# Fitting a minibinder to a class II aminoacyl-tRNA synthetase domain

The binder covers a surface of loops and short helical stretches on a Bacillota protein containing a class II aminoacyl-tRNA synthetase domain. All structures and binding outcomes here are computed predictions, and none comes from an assay.

Target sequence: MEKLTITQQKRITELNGDIMLLKKEFETKEERDKFFREAEKELVQKSRNNLKQLLNEKHVPTTVSGGRILEEWLTSEGFTKVITPTMISREMLAGMTIDQEHKLFDQVFWLDQKKCLRPMLAPNLYVVMRELRRITNEAVKIYEIGSCFRKESQGAQHLNEFTMLNCVELAEIEEGGQLEELKRLAKKSMEVLEIPKSRYELVIEKSTVYGHTMDIEVNGLEVASGSYGPHALDANWGIFDTWVGFGFGIERLIMAMSGSRTIKRFGKSIIFLDGEPLNI

Starting minibinder, 93 residues: NPVLDAALAELDADEARLQEQYKDNPAIVAFLTKKNHIARIHVRNGHEQFEGELEKKGRGWDAAGLEKLRQILQHIIDQFREHLAYNIAKMLQ

In silico complex, binder last:
Amino acid sequence: MEKLTITQQKRITELNGDIMLLKKEFETKEERDKFFREAEKELVQKSRNNLKQLLNEKHVPTTVSGGRILEEWLTSEGFTKVITPTMISREMLAGMTIDQEHKLFDQVFWLDQKKCLRPMLAPNLYVVMRELRRITNEAVKIYEIGSCFRKESQGAQHLNEFTMLNCVELAEIEEGGQLEELKRLAKKSMEVLEIPKSRYELVIEKSTVYGHTMDIEVNGLEVASGSYGPHALDANWGIFDTWVGFGFGIERLIMAMSGSRTIKRFGKSIIFLDGEPLNI
Amino acid sequence: NPVLDAALAELDADEARLQEQYKDNPAIVAFLTKKNHIARIHVRNGHEQFEGELEKKGRGWDAAGLEKLRQILQHIIDQFREHLAYNIAKMLQ
Repeated sequence: MEKLTITQQKRITELNGDIMLLKKEFETKEERDKFFREAEKELVQKSRNNLKQLLNEKHVPTTVSGGRILEEWLTSEGFTKVITPTMISREMLAGMTIDQEHKLFDQVFWLDQKKCLRPMLAPNLYVVMRELRRITNEAVKIYEIGSCFRKESQGAQHLNEFTMLNCVELAEIEEGGQLEELKRLAKKSMEVLEIPKSRYELVIEKSTVYGHTMDIEVNGLEVASGSYGPHALDANWGIFDTWVGFGFGIERLIMAMSGSRTIKRFGKSIIFLDGEPLNI
Repeated sequence: NPVLDAALAELDADEARLQEQYKDNPAIVAFLTKKNHIARIHVRNGHEQFEGELEKKGRGWDAAGLEKLRQILQHIIDQFREHLAYNIAKMLQ
């Protein structure tokens, strides 16, 4: 008859409580509240033990270790790490066709009329790969991992600051081989993360606007998106070679692997530490 | 359709002229062959992208749409010409 209150449910969720706890029913409010207090006490103790273990071990945050696995793989594949600015110009976004009429424009953190916090890595990587290609006349294989920023609505699956890993290989794959290279990269990324085939799907979408994309879904959540060129945007950036690239959302990847229903627990936070609540 | 055909014909004509101009330079000949193949793909993809945008809006081709396509494809060709000029100059060094 009685169910946990909305406040009690939010507390159980905050404490990483099993979803079955949220579904319990009680004959009286007294029984409900006693159950809640006992459940909260156990969950708090578990989190305190986990935080104590975190301090006593050589802990690496899960987003860092997950990113590191992907970086080691990409380095072994011959990709070179680059680091590019987090503050970018309005012109850089315009080159991605993000102008005042684009949906993403209103989600950008503008610093002034001319500069913003980057909502994506792609425009910087277009510049770097163009310049490296022009200078060296070699295939260009680069990746970057770093913060991106978007104004998001409230929700379990959105962060205003998040970590992207983008990789791209320019002039490496012959025309016609790009989709197979996307498949290879996607499968290899899951293999190095030790995500079995039963837990991920590769979703190919044929877009009339941008050609083929390949998304990686882990436990039903999109964690990465790949695309290839020649692409409609490339001319804006002076790119006239084939390319293949993937973008990974690191926090989404960690959320999907953990089975959690909320992403903010894995973002940069002073309310959670590597998934553990601090309000305990 | 006719705007796309004109753009592809412009690329073909440019390639023919450059291939004759540099016929005695095998590196430039190979470069031109490869890059013009890629450029034709860019032009076709630009057309396909804009066609998809019209379809998304429930629009057919009209004079304004054809002029917008012409501008899109000309931009691609202009950027490609700059790309070729830079690389050929570098190869002649």

Binder helices 2 and 3 meet around target F240. Helix 2 also lies against target P230 and E175, while helix 3 reaches target A235, N236 and R134. Every residue named with a number above 100 is the target's, and the rest are the binder's. Each trial mutates the incumbent, the best design so far, and is compared with it.

## Helix 3 and the surface around F240

Before H83Y goes on an order sheet, is it expected to hurt binding? No, it is essentially neutral. Tyrosine rests against target F240 as histidine does, suggesting that either ring serves. H42 adds a hydrogen bond to the target H231 backbone, but the incumbent stays.

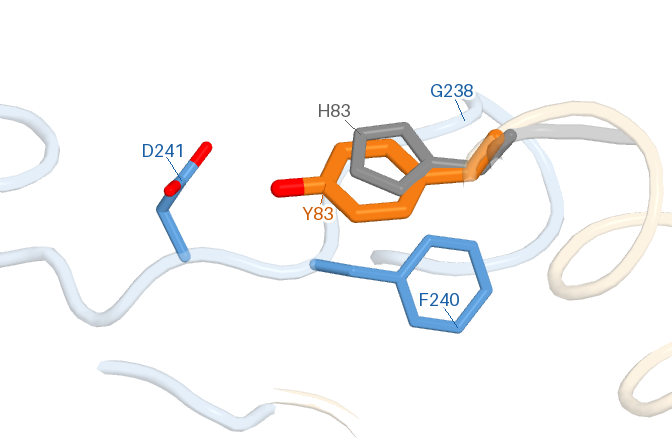
H83Y beside target G238, F240 and D241, with the old side chain gray, the new one orange and target residues blue. The close-ups each come from a single predicted structure, whose polar contacts are dashed; some don't hold up in repeat predictions, and the text doesn't count them.

Would Q79W/Y86Q hurt how the binder sticks? Yes, it is predicted to hurt badly. In the incumbent, Q79 lies against target A235 and F240, and Y86 against R134. The variant cannot be placed reliably, so its contacts are unknown and neither mutation can be singled out.

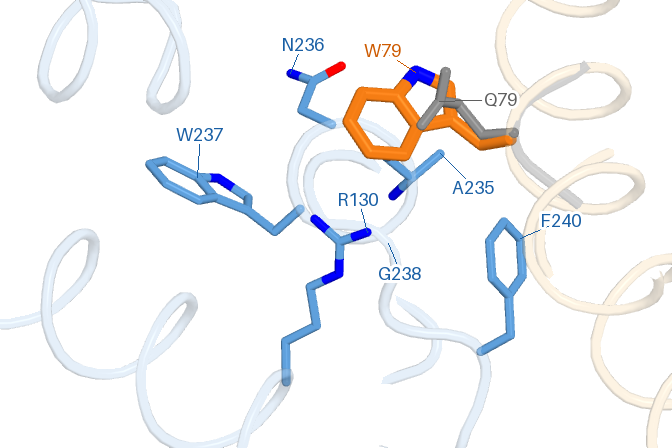
Q79W, overlaid on the incumbent's pose, near target A235, N236 and F240.

Is H37N/H75Q a favourable change? No, it is predicted to be unfavourable. On helix 2, position 37 loses its faint touch on target E175. On helix 3, Q75 only grazes target N236, to which histidine hydrogen-bonds. That lost bond may be the cost, though the mutations are not separated.

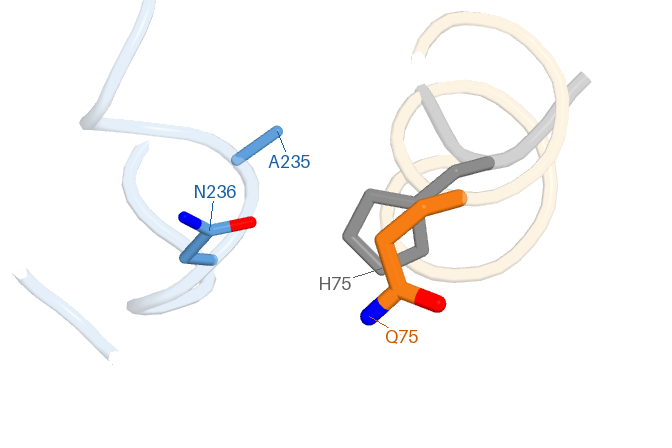
H75Q beside target A235 and N236.

## Helix 2 and its neighbours

Before ordering I38R, should we expect it to hurt? Yes, predicted binding suffers. Arginine keeps isoleucine's contacts with target P230 and F240, adding a salt bridge to E175 and a hydrogen bond to the F240 backbone. However, I41 loses its packing against E175 and P230. The long, charged side chain may displace its neighbour.

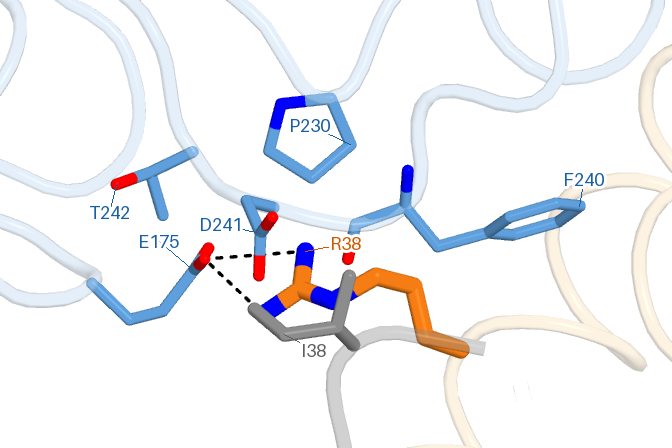
I38R among target E175, P230, F240 and D241.

Would Q49L loosen the binder's hold? No, the prediction shows no real effect. Glutamine sits against target V209 and A232, whereas leucine merely brushes T208 and A232. This packing appears to contribute little, and the incumbent stands.

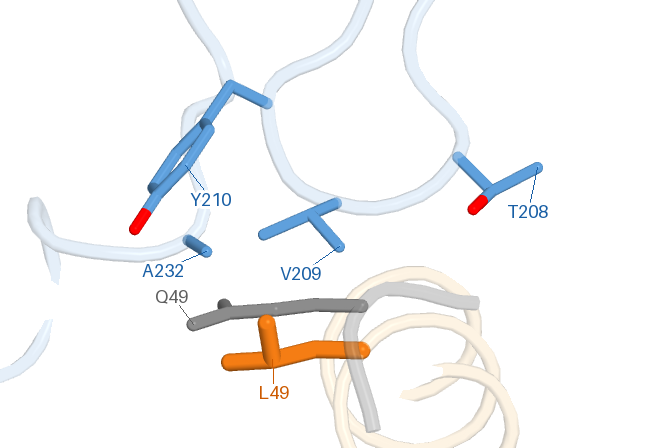
Q49L near target T208, V209, Y210 and A232.

Could K56E/Q79K be favourable? Yes, it is predicted to be favourable, and it becomes the incumbent. E56 on helix 2 reaches target V209, where lysine has no lasting contact. K79 on helix 3 keeps glutamine's packing against A235 and F240, while Q49 leaves A232. The contacts do not reveal which mutation supplies the gain.

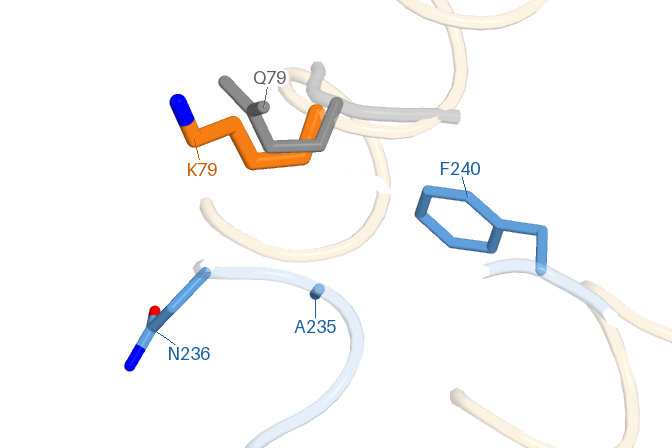
Q79K beside target A235, N236 and F240.

Before T33A is ordered, does it look harmful? No, it is predicted to be essentially neutral. Neither threonine nor alanine makes a persistent target contact from this helix 2 position. The mutation is not kept.

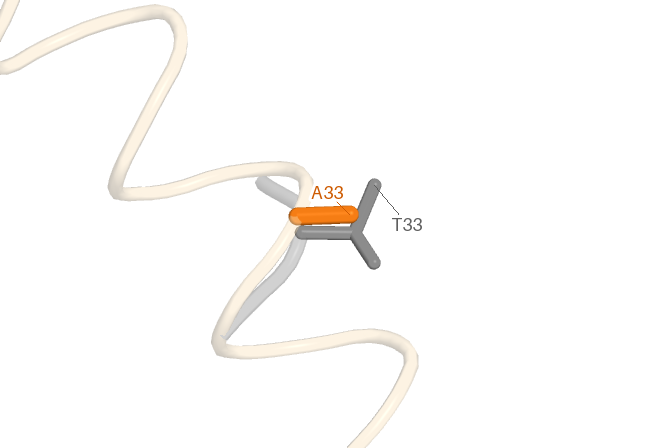
T33A, with no target residue close enough to draw.

Would I38W/Q49Y hurt binding? Yes, it is predicted to hurt. Isoleucine here contacts target F240, while tryptophan spreads over E175, P230, F240, D241 and T242. Position 49 trades V209 for Y210. H37 gains a hydrogen bond to E175, but N45 loses its bond to the P230 backbone, I41 leaves E175 and K79 leaves F240. The added bulk may unsettle both helices.

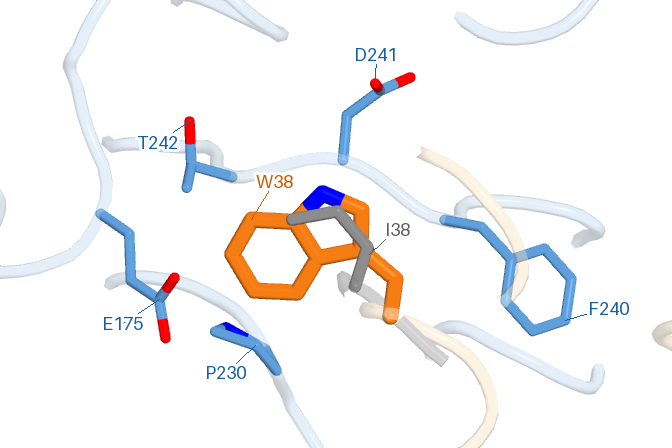
I38W among target E175, P230, F240, D241 and T242.

Is H42Y favourable for binding? No, the prediction is unfavourable. Tyrosine retains histidine's packing against target P230, D234 and F240, and adds hydrogen bonds to D234 and the backbones of I239 and D241. The contacts alone do not explain the loss, though burying a hydroxyl can cost more than its bonds repay.

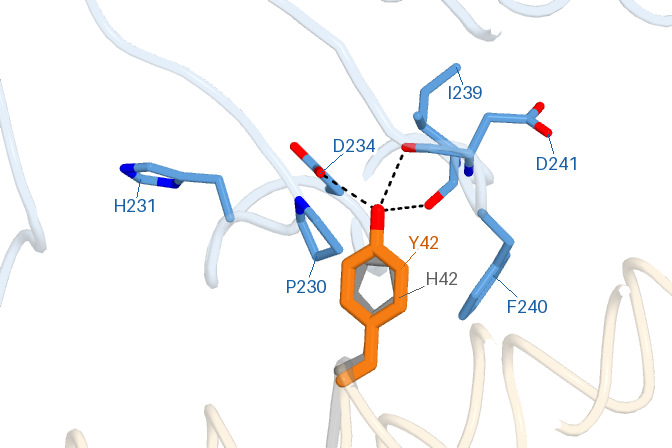
H42Y among target P230, D234, I239, F240 and D241.

## Contacts with A235, E175 and R134

Before I76T/F80L joins an order, is it likely to hurt? No, predicted binding is about the same. On helix 3, threonine still meets target A235 and leucine still meets F240. Smaller side chains apparently suffice, but the incumbent is unchanged.

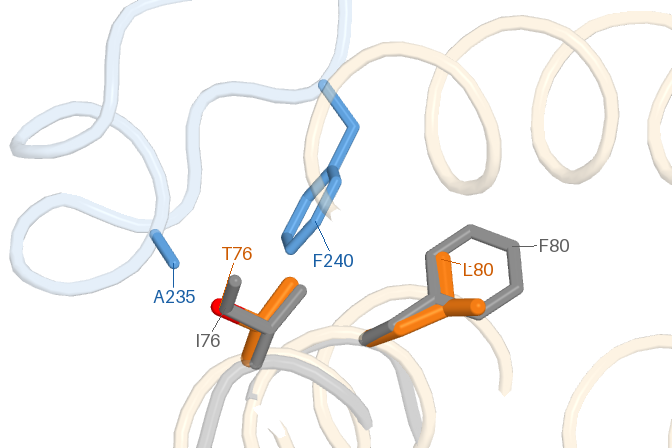
I76T and F80L beside target A235 and F240.

Would H37N/I38W hurt how the binder sticks? Yes, the predicted loss is large. N37 gives up histidine's slight contact with target E175. W38 touches E175, P230 and T242 but misses F240, isoleucine's partner. Losing that contact may matter, though neither mutation is tested alone.

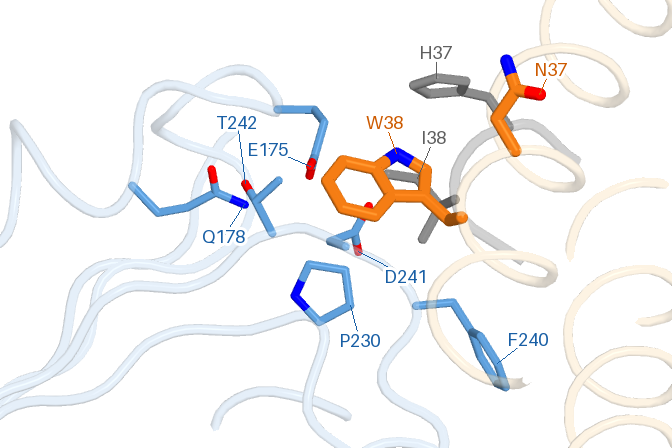
I38W and H37N near target E175, P230, F240 and T242.

Would H75I/Y86K be a favourable change? No, it is predicted to be unfavourable. Isoleucine cannot reproduce histidine's hydrogen bond to target N236. Lysine puts a positive charge beside positive R134, where tyrosine packs, and K90 loses its bond to the R134 backbone. Either change could account for the decline.

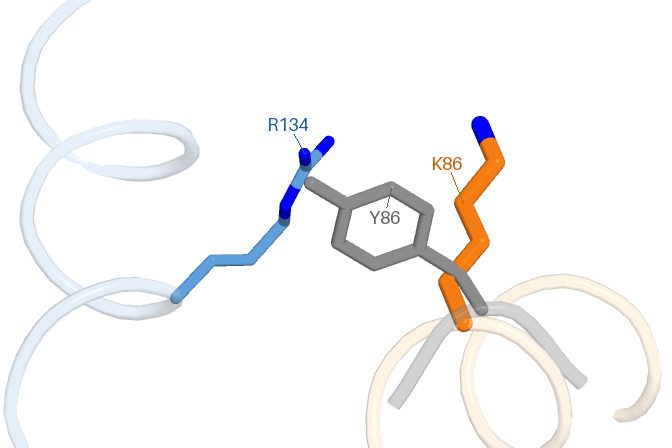
Y86K beside target R134.

## Helix 2 along P230 to A232

Before ordering H42V, should we expect binding to suffer? No, it is predicted to help greatly, and it becomes the incumbent. Histidine contacts target P230, D234 and F240, while valine fits against A232 and F240. N45 now lies against H231 and moves its hydrogen bond from the P230 backbone to that of A232. A small nonpolar side chain plausibly lets the helix settle better than either ring does.

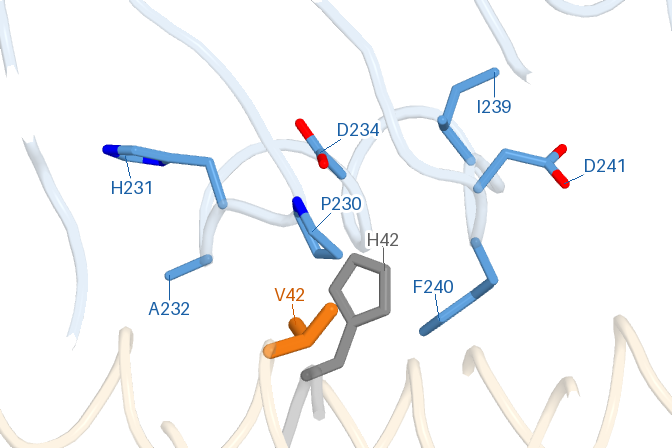
H42V among target P230, A232, D234 and F240.

Would I38T weaken the interaction? Yes, it is predicted to hurt. Threonine keeps contact with target P230 and F240 and adds D241, but N45 leaves H231 and returns its hydrogen bond from A232 to P230. Isoleucine's larger nonpolar surface may help hold the helix in place.

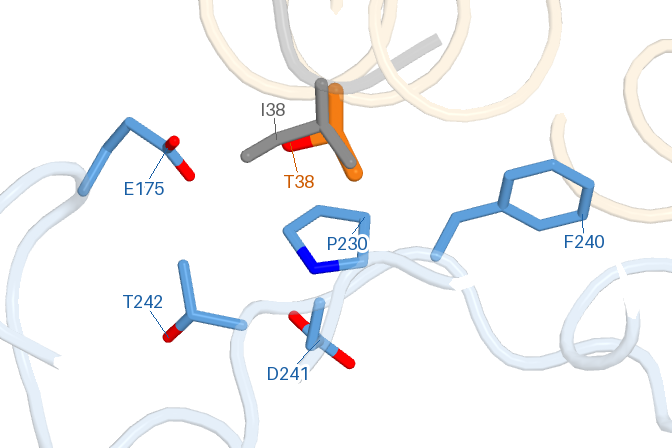
I38T near target P230, F240 and D241.

Is V42Y/E48D favourable? No, it is predicted to be strongly unfavourable. Tyrosine loses valine's contact with target A232 and hydrogen-bonds to D234 and the I239 and D241 backbones. E48 skims T208, V209 and Y210, while D48 skims only T208. The binder shifts, I38 leaves P230, and N45 reverts to bonding with P230. The earlier H42Y result points toward tyrosine, although E48D may contribute.

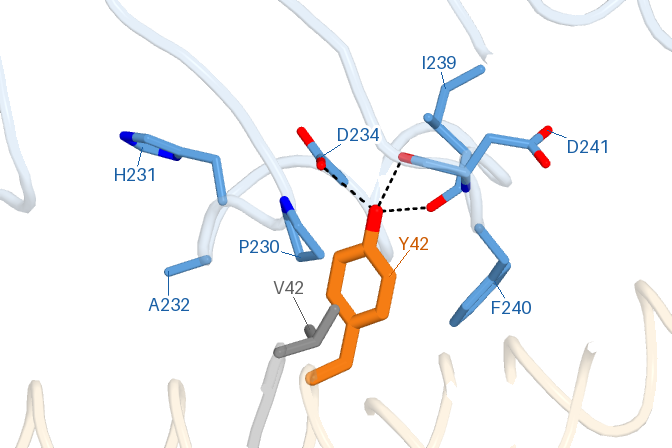
V42Y among target P230, A232, D234, F240 and D241.

Before R44N goes on the sheet, is it expected to hurt? No, it is essentially neutral. Neither side chain holds a steady contact with the target. N45 gains some packing against target A232, but the incumbent stays.

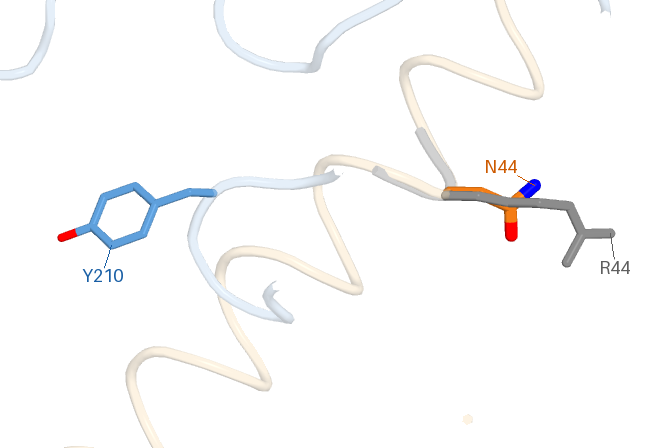
R44N near target Y210.

## What the target wants

The best design carries H42V/K56E/Q79K. It is predicted to bind far better than the starting design, with a confidently modelled interface.

Final sequence: NPVLDAALAELDADEARLQEQYKDNPAIVAFLTKKNHIARIVVRNGHEQFEGELEEKGRGWDAAGLEKLRQILQHIIDKFREHLAYNIAKMLQ

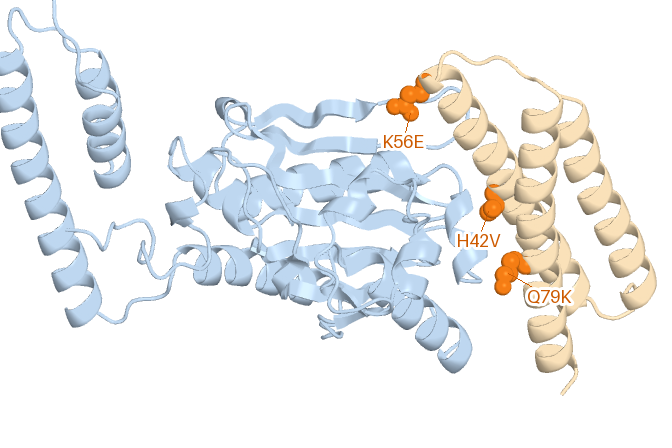
The final complex, with the target pale blue, the binder pale orange and side chains that differ from the start shown as orange spheres.

The predictions favor a compact nonpolar core around target P230, A232 and F240. On helix 2, that means small valine at 42 and isoleucine at 38, with I41 alongside and N45 bonding to the A232 backbone. On helix 3, positions 76, 79, 80 and 83 cover A235 and F240, and they tolerate threonine at 76 together with leucine at 80, or tyrosine at 83. E56 and K79 are supported only as a pair.

Around this core, K35 forms a salt bridge with target D241, H37 and H75 hydrogen-bond to E175 and N236, and Y86 and K90 hold R134. The predictions favor keeping H37, H75 and Y86, though each is changed only alongside another residue. The substitutions tried singly at 33, 44 and 49 matter little.

The changes to avoid are tyrosine at 42, bulky or polar replacements at 38, and probably tryptophan at 79 or a positive charge at 86 beside R134. On this surface, the predictions reward a close fit more than extra hydrogen bonds or salt bridges.